User: An aspartate in one of the target's helices is cradled by a nanobody loop. What holds the two proteins together?

The target, an Mth938-like domain-containing protein from a Gammaproteobacteria bacterium: MKMALDDTGGRNVITAYEPGRVTVRERVFERSVIILPTTLHADWRVTDTRALRASDFGPLLEKPPEVVILGSGDAQLFPNPSVMTTLMDLGVGIEVMDNAAACRTYNILLAEDRHVALALIFAADAESIDPGP

The starting nanobody: QVQLQESGGGLVQPGGSLRLSCAASGDINSRTRMGWYRQAPGHQRELVAVKGYRDGTFYTESVKGRFTISRDNARKMVYLQMNSLKPEDTAVYYCNAIPRSGSSTYRDPEDYWGQGTQVTVSS

In silico complex, binder last:
Amino acid sequence: MKMALDDTGGRNVITAYEPGRVTVRERVFERSVIILPTTLHADWRVTDTRALRASDFGPLLEKPPEVVILGSGDAQLFPNPSVMTTLMDLGVGIEVMDNAAACRTYNILLAEDRHVALALIFAADAESIDPGP
Amino acid sequence: QVQLQESGGGLVQPGGSLRLSCAASGDINSRTRMGWYRQAPGHQRELVAVKGYRDGTFYTESVKGRFTISRDNARKMVYLQMNSLKPEDTAVYYCNAIPRSGSSTYRDPEDYWGQGTQVTVSS
Repeated sequence: MKMALDDTGGRNVITAYEPGRVTVRERVFERSVIILPTTLHADWRVTDTRALRASDFGPLLEKPPEVVILGSGDAQLFPNPSVMTTLMDLGVGIEVMDNAAACRTYNILLAEDRHVALALIFAADAESIDPGP
Repeated sequence: QVQLQESGGGLVQPGGSLRLSCAASGDINSRTRMGWYRQAPGHQRELVAVKGYRDGTFYTESVKGRFTISRDNARKMVYLQMNSLKPEDTAVYYCNAIPRSGSSTYRDPEDYWGQGTQVTVSS
């Protein structure tokens, strides 16, 4: 059974954050994710802020928010300036901060009934296959 | 209020070309986001292309390299040049406008839509 987040209840509030892990309402995400008030995109494949491209924000362009709050990981790290100028040109404001601050800022704007998106980048784990216990 | 009027749809053979036009009237300014969406039978409406107020553009993956969006702010027009058309491009195409307020408030943008123009690519 697939779970749909649109129209199933309240809006996507961040209920917990710690390095590498965000909880949206009752769901936990440990990989990069785009969160909107009533939908989310858990298949967002960005793991490095410096490699970010404007096209990576394609999911937002269907119904664009006024602003995306970009969490760049454990510390603020700005993407290539061309990404920021392209998003602004397409009508999407962008603010960059660390993930913890991004979660707090998103929750404040959500509580003010704003059309805001939260984009959180988690670095890819070094996926060493467990060599065994 | 904003009113949008599409034209230029029609029947075309695979590999052919069409140019869609959208005339906007009403409260439109240079910061209005303009775009094209399409809806095929049995599918949800999907974004095709967006033109920013400067050089920014976005295209859905299936049309990159084949479609070109452009706008003429003085005439309040937006265009979609569609080349190398395929049967899967068959859909009703809609012009969309999202004006931005001059204020700094963050809220859901108002959407404006045209009536749509049918594009049919017969194999």

Reply: All structures and outcomes here are model predictions, so experiments could disagree. Numbering is sequential along each chain, without an antibody scheme.

The aspartate is target Asp89, hydrogen-bonded by the backbone of binder CDR2 residues 53 to 56. Binder Arg33 and Tyr37 bond to the backbone of target Leu61 and Glu62, respectively. Binder Leu47, Val50 and Ile98 rest against target Leu61, Leu90 and Pro64, in that order.

User: Is F58L with R107L deleterious to binding?

Reply: No, it is predicted to be neutral, so the parent sequence stays. The binder shifts, and its Leu58 trades target Gly58 for Ala54, Ser55 and Leu90 while keeping Leu61. Position 107, previously free, meets target Pro64 and Gly91, but binder Arg33 leaves Pro64. Gains and losses may cancel.

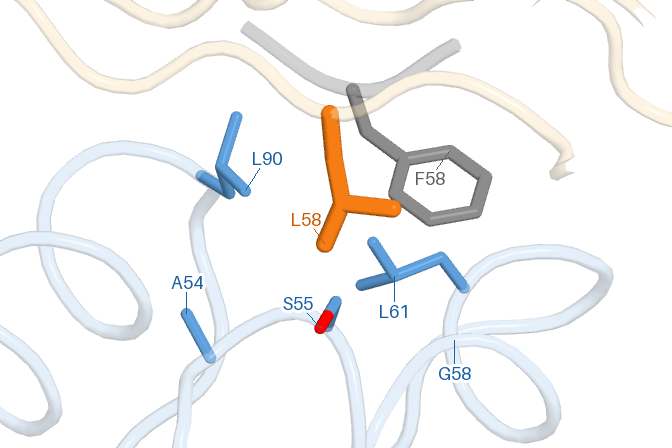
F58L near target Ala54, Ser55, Leu61 and Leu90, with the old side chain gray, the new one orange and target residues blue. Each close-up shows one of several predicted models, with close polar atoms joined by dashes; the text follows the consensus of the predictions, so the two can differ.

User: True or false: G52H with Y106L changes binding very little.

Reply: False; predicted binding deteriorates sharply, with no reliable placement. Binder Gly52 only grazes target Asp89 and Leu90, and Tyr106 only brushes Arg114 and its neighbors. Histidine might crowd the aspartate's cradle, but neither mutation is tested alone.

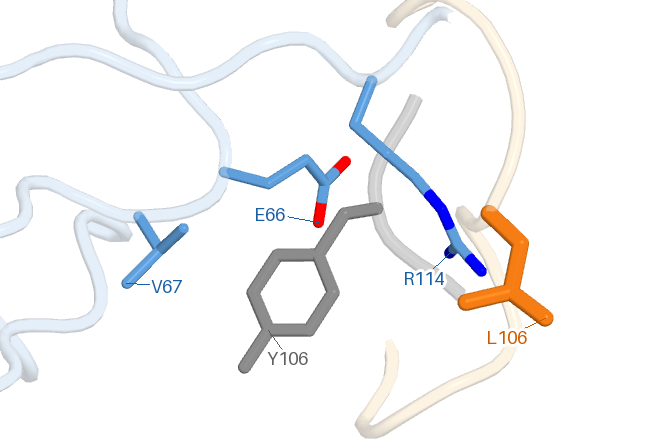
Y106L overlaid on the parent's pose, near target Glu66, Val67 and Arg114.

User: Do D55G, T105Y, Y106W and R107G push affinity up or down?

Reply: Far down, in the prediction, and the pose becomes uncertain. Of the original residues, only binder Asp55 holds the target firmly, through its backbone bond to Asp89. Glycine could loosen that turn.

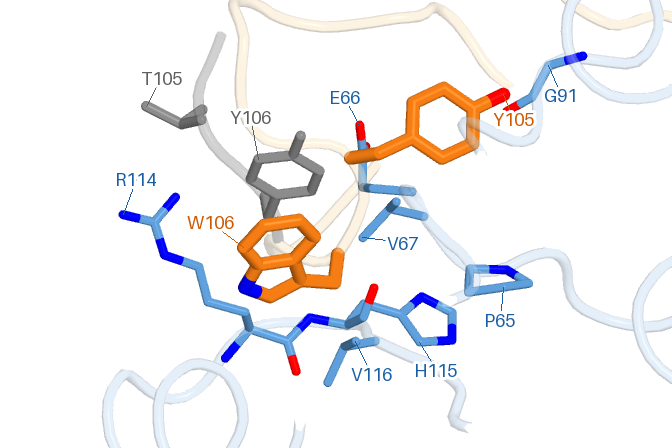
Y106W and T105Y overlaid on the parent's pose, near target Glu66, Val67 and Arg114.

User: Would a variant with R54T, F58Y, T105F and Y106W outcompete the parent?

Reply: Plausibly yes, by a wide predicted margin, and it becomes the parent sequence. Binder Thr54 keeps the backbone bond to target Asp89 and adds a side-chain bond, as suits a hydroxyl beside a carboxylate. Trp106 now lies against target Val67, Glu95 and Leu109, with a backbone bond to Arg114. Tyr58 keeps phenylalanine's contacts, and Phe105 has no lasting partner. The shifted pose also brings binder Asp108 near the like-charged target Glu66. No single mutation can take the credit.

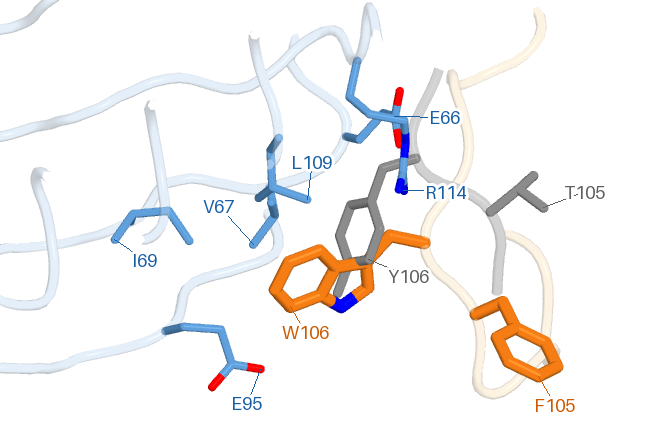
Y106W and T105F near target Val67, Ile69, Glu95 and Leu109.

User: After Y53R, T54F, R100H and D108V, does binding go down?

Reply: Yes, predicted binding falls steeply, leaving no dependable pose. Valine removes the like charge near target Glu66, but binder residues 53 and 54 both hold Asp89, and phenylalanine lacks threonine's hydroxyl. Disturbing that loop may outweigh any relief.

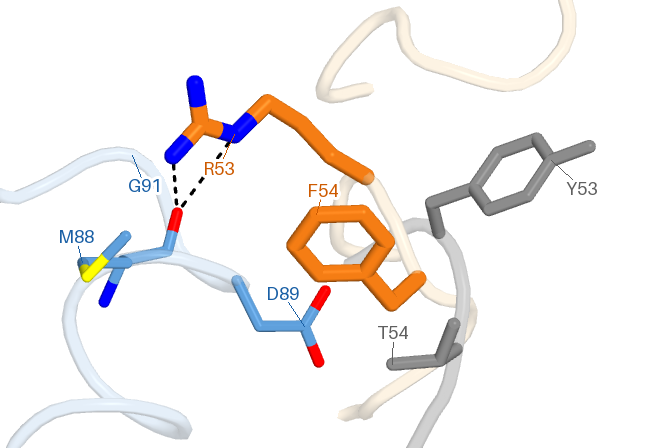
Y53R and T54F near target Met88, Asp89 and Gly91.

User: Are G56A and Y58R deleterious together?

Reply: Yes, severely in the model, which cannot settle on a pose. Binder Gly56 may need a backbone shape that alanine resists in order to reach target Asp89. Arginine also puts a charge where tyrosine covers the nonpolar target Gly58 and Leu61.

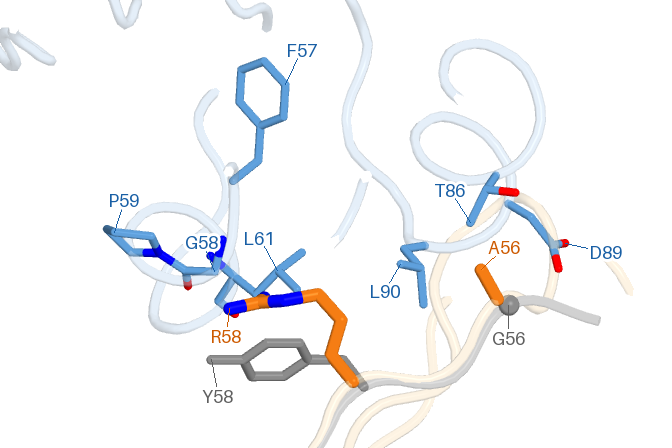
Y58R and G56A overlaid on the parent's pose, near target Gly58, Leu61 and Asp89.

User: True or false: R33K, R107K, P109L and D111S together make little difference.

Reply: False; expected binding is much weaker, and placement is unreliable. The three CDR3 positions have little or no target contact. Binder Arg33, however, bonds to the backbone of target Leu61 and touches Pro64 and Leu90, which lysine may not manage without the broad guanidinium group.

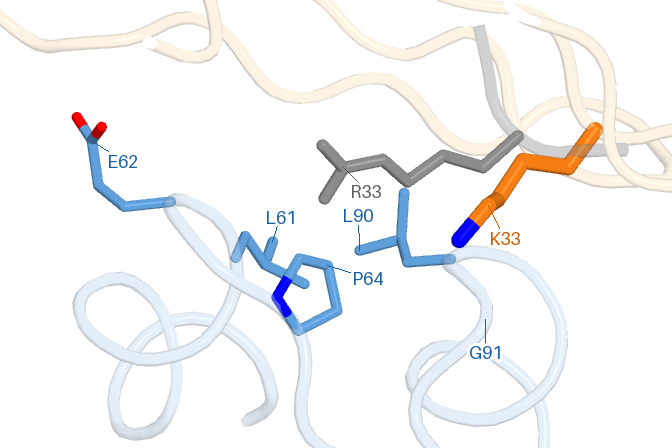
R33K near target Leu61, Pro64 and Leu90.

User: Which way does R107G alone move affinity?

Reply: Up, as predicted, and this variant becomes the parent. Binder Arg107 only skims target Glu66 and Arg114, whereas Gly107 forms a backbone hydrogen bond to Glu66. Shedding the side chain probably lets the loop approach. The same mutation appears in an earlier losing variant, so context matters.

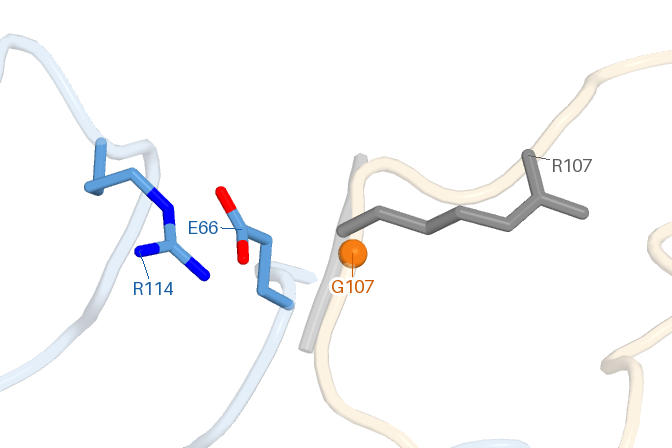
R107G near target Glu66 and Arg114.

User: Would P99Q with D108P outcompete this parent?

Reply: Plausibly yes; predicted binding improves, and both mutations carry forward. Binder Pro108 rests against target Glu66 without aspartate's negative charge, while position 99 has no stable contact either way. Binder Phe105 gains target Val67 and Glu95, and Arg33 adds a bond to the Leu90 backbone. Charge relief is a likely reason, though loop reshaping by either mutation could contribute.

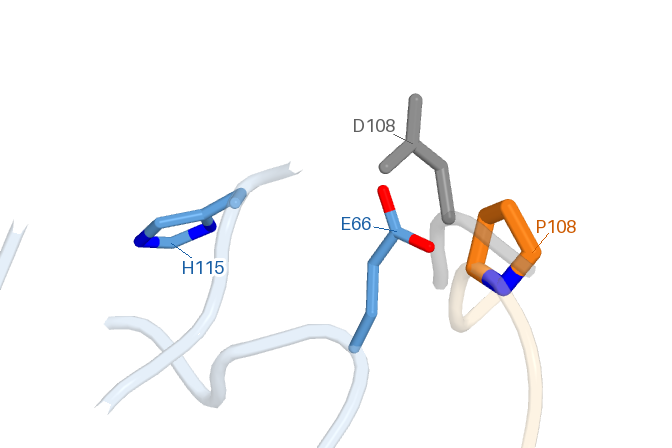
D108P near target Glu66 and His115.

User: With G56Q, Y58K, I98L and W106I, does binding drop?

Reply: Yes, the predicted drop is large, and no convincing complex forms. All four binder positions touch the target: Gly56 at Asp89, Tyr58 at Gly58 and Leu61, Ile98 at Pro64, and Trp106, by now, at Met88. Losing the glycine and two rings could each hurt.

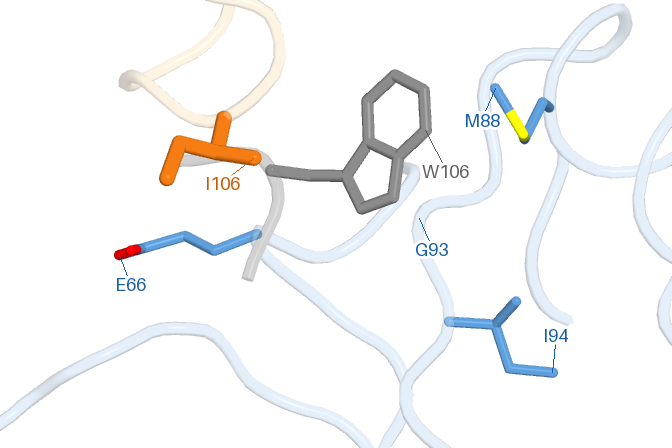
W106I overlaid on the parent's pose, near target Met88 and Gly93.

User: Is the combination R33W, G52Y, Y53E and G107K harmful?

Reply: Yes, predicted to be very harmful, with the pose unresolved. Tryptophan probably cannot reproduce binder Arg33's bonds to the target backbone at Leu61 and Leu90. Near target Asp89, tyrosine adds bulk and glutamate a potentially repulsive charge.

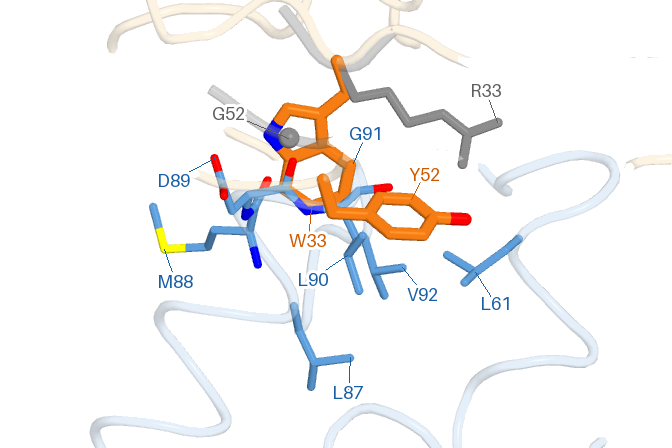
R33W and G52Y overlaid on the parent's pose, near target Leu61, Asp89 and Leu90.

User: True or false: G52P, T54I, S103N and F105L leave binding much the same.

Reply: False; computed binding deteriorates greatly. Binder Pro52 touches target Leu90, but residues 53 to 56 all lose their bonds to Asp89, perhaps because proline distorts the loop. Leu105 meets target Met88 in place of phenylalanine's patch of Val67, Ile69, Glu95 and Leu109. Position 103 stays unengaged.

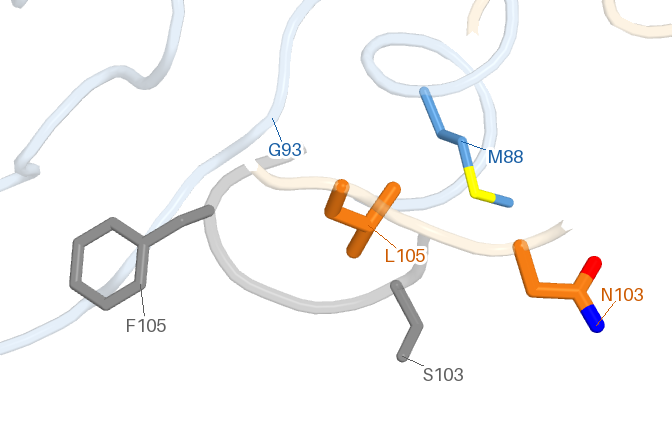
F105L and S103N near target Met88 and Gly93, with the parent overlaid on the new pose.

User: Do R33K, G56I, S103A and G107S raise or lower affinity?

Reply: They lower predicted affinity greatly, and the pose is doubtful. Binder positions 103 and 107 now contribute little direct contact, so suspicion falls on replacing Arg33, which holds target Leu61 and Leu90, and Gly56, which holds Asp89.

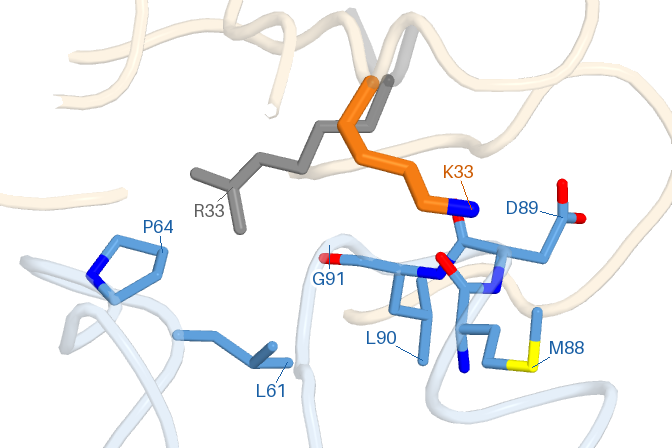
R33K overlaid on the parent's pose, near target Leu61, Pro64 and Leu90.

User: Would R100I with S104L outcompete the parent?

Reply: No, it is predicted to lose, though less heavily. Binder Arg100 bonds to the target backbone at Pro65, Glu66 and Gly91; isoleucine offers only nonpolar contact with Met88 and Gly91. Leu104 gains target Val67 and Glu95 and a backbone bond to Arg114, but binder Phe105 loses those first two partners. The new packing apparently fails to repay the lost bonds.

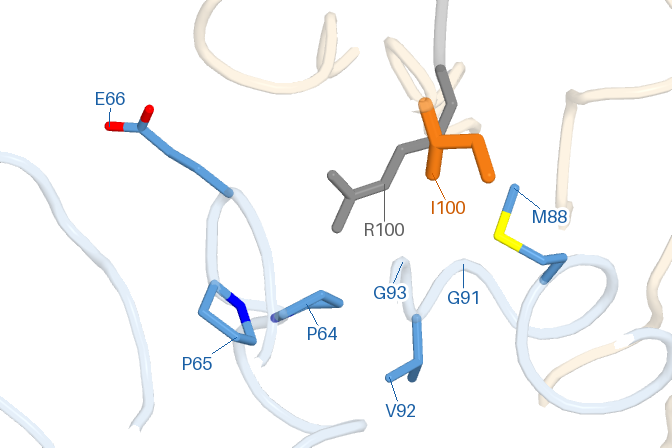
R100I near target Pro65, Glu66, Met88 and Gly91.

User: After T54Y, Y58W, F105K and W106Y, does binding go down?

Reply: No, predicted binding stays about level, and the parent is kept. Binder Tyr54 retains the backbone bond to target Asp89, replacing the side-chain bond with packing. Trp58 adds target Leu90, while binder Arg33 loses its bond there. Lys105 moves to target Met88 and Tyr106 to Val67, Gly93 and Glu95, suggesting that either position can supply a ring for the strands.

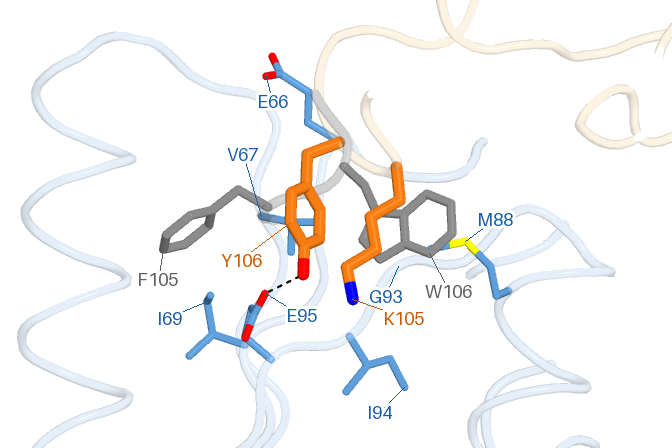
W106Y and F105K near target Val67, Met88, Gly93 and Glu95.

User: Which design comes out best, and what does this target want?

Reply: The best carries R54T, F58Y, P99Q, T105F, Y106W, R107G and D108P. It is predicted to bind far better than the start, with a confidently modelled interface.

Its sequence: QVQLQESGGGLVQPGGSLRLSCAASGDINSRTRMGWYRQAPGHQRELVAVKGYTDGTYYTESVKGRFTISRDNARKMVYLQMNSLKPEDTAVYYCNAIQRSGSSFWGPPEDYWGQGTQVTVSS

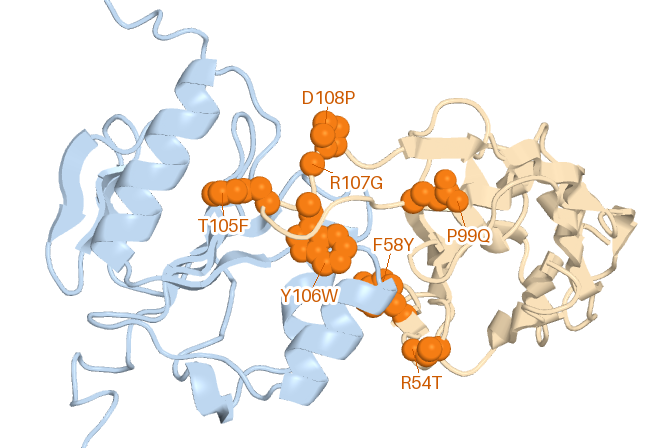
The final complex, with the target pale blue, the binder pale orange and side chains that differ from the start as orange spheres.

The predictions favor an intact backbone cradle from binder residues 53 to 56 around target Asp89, with glycines at 52 and 56. Threonine at 54 adds a hydrogen bond, though tyrosine can fit. Binder Arg33 and Arg100 suit the exposed target backbone, while Tyr37 and Leu47 hold target Glu62.

They also favor an aromatic or leucine at binder position 58 over target Leu61, a ring at 105 or 106 over the Val67 strand patch, and Gly107 and Pro108 beside Glu66. They argue against an acid facing Glu66, a positive charge at binder position 58, and replacing Arg33, Arg100 or the CDR2 glycines, although these warnings all rest on mutations made in combination.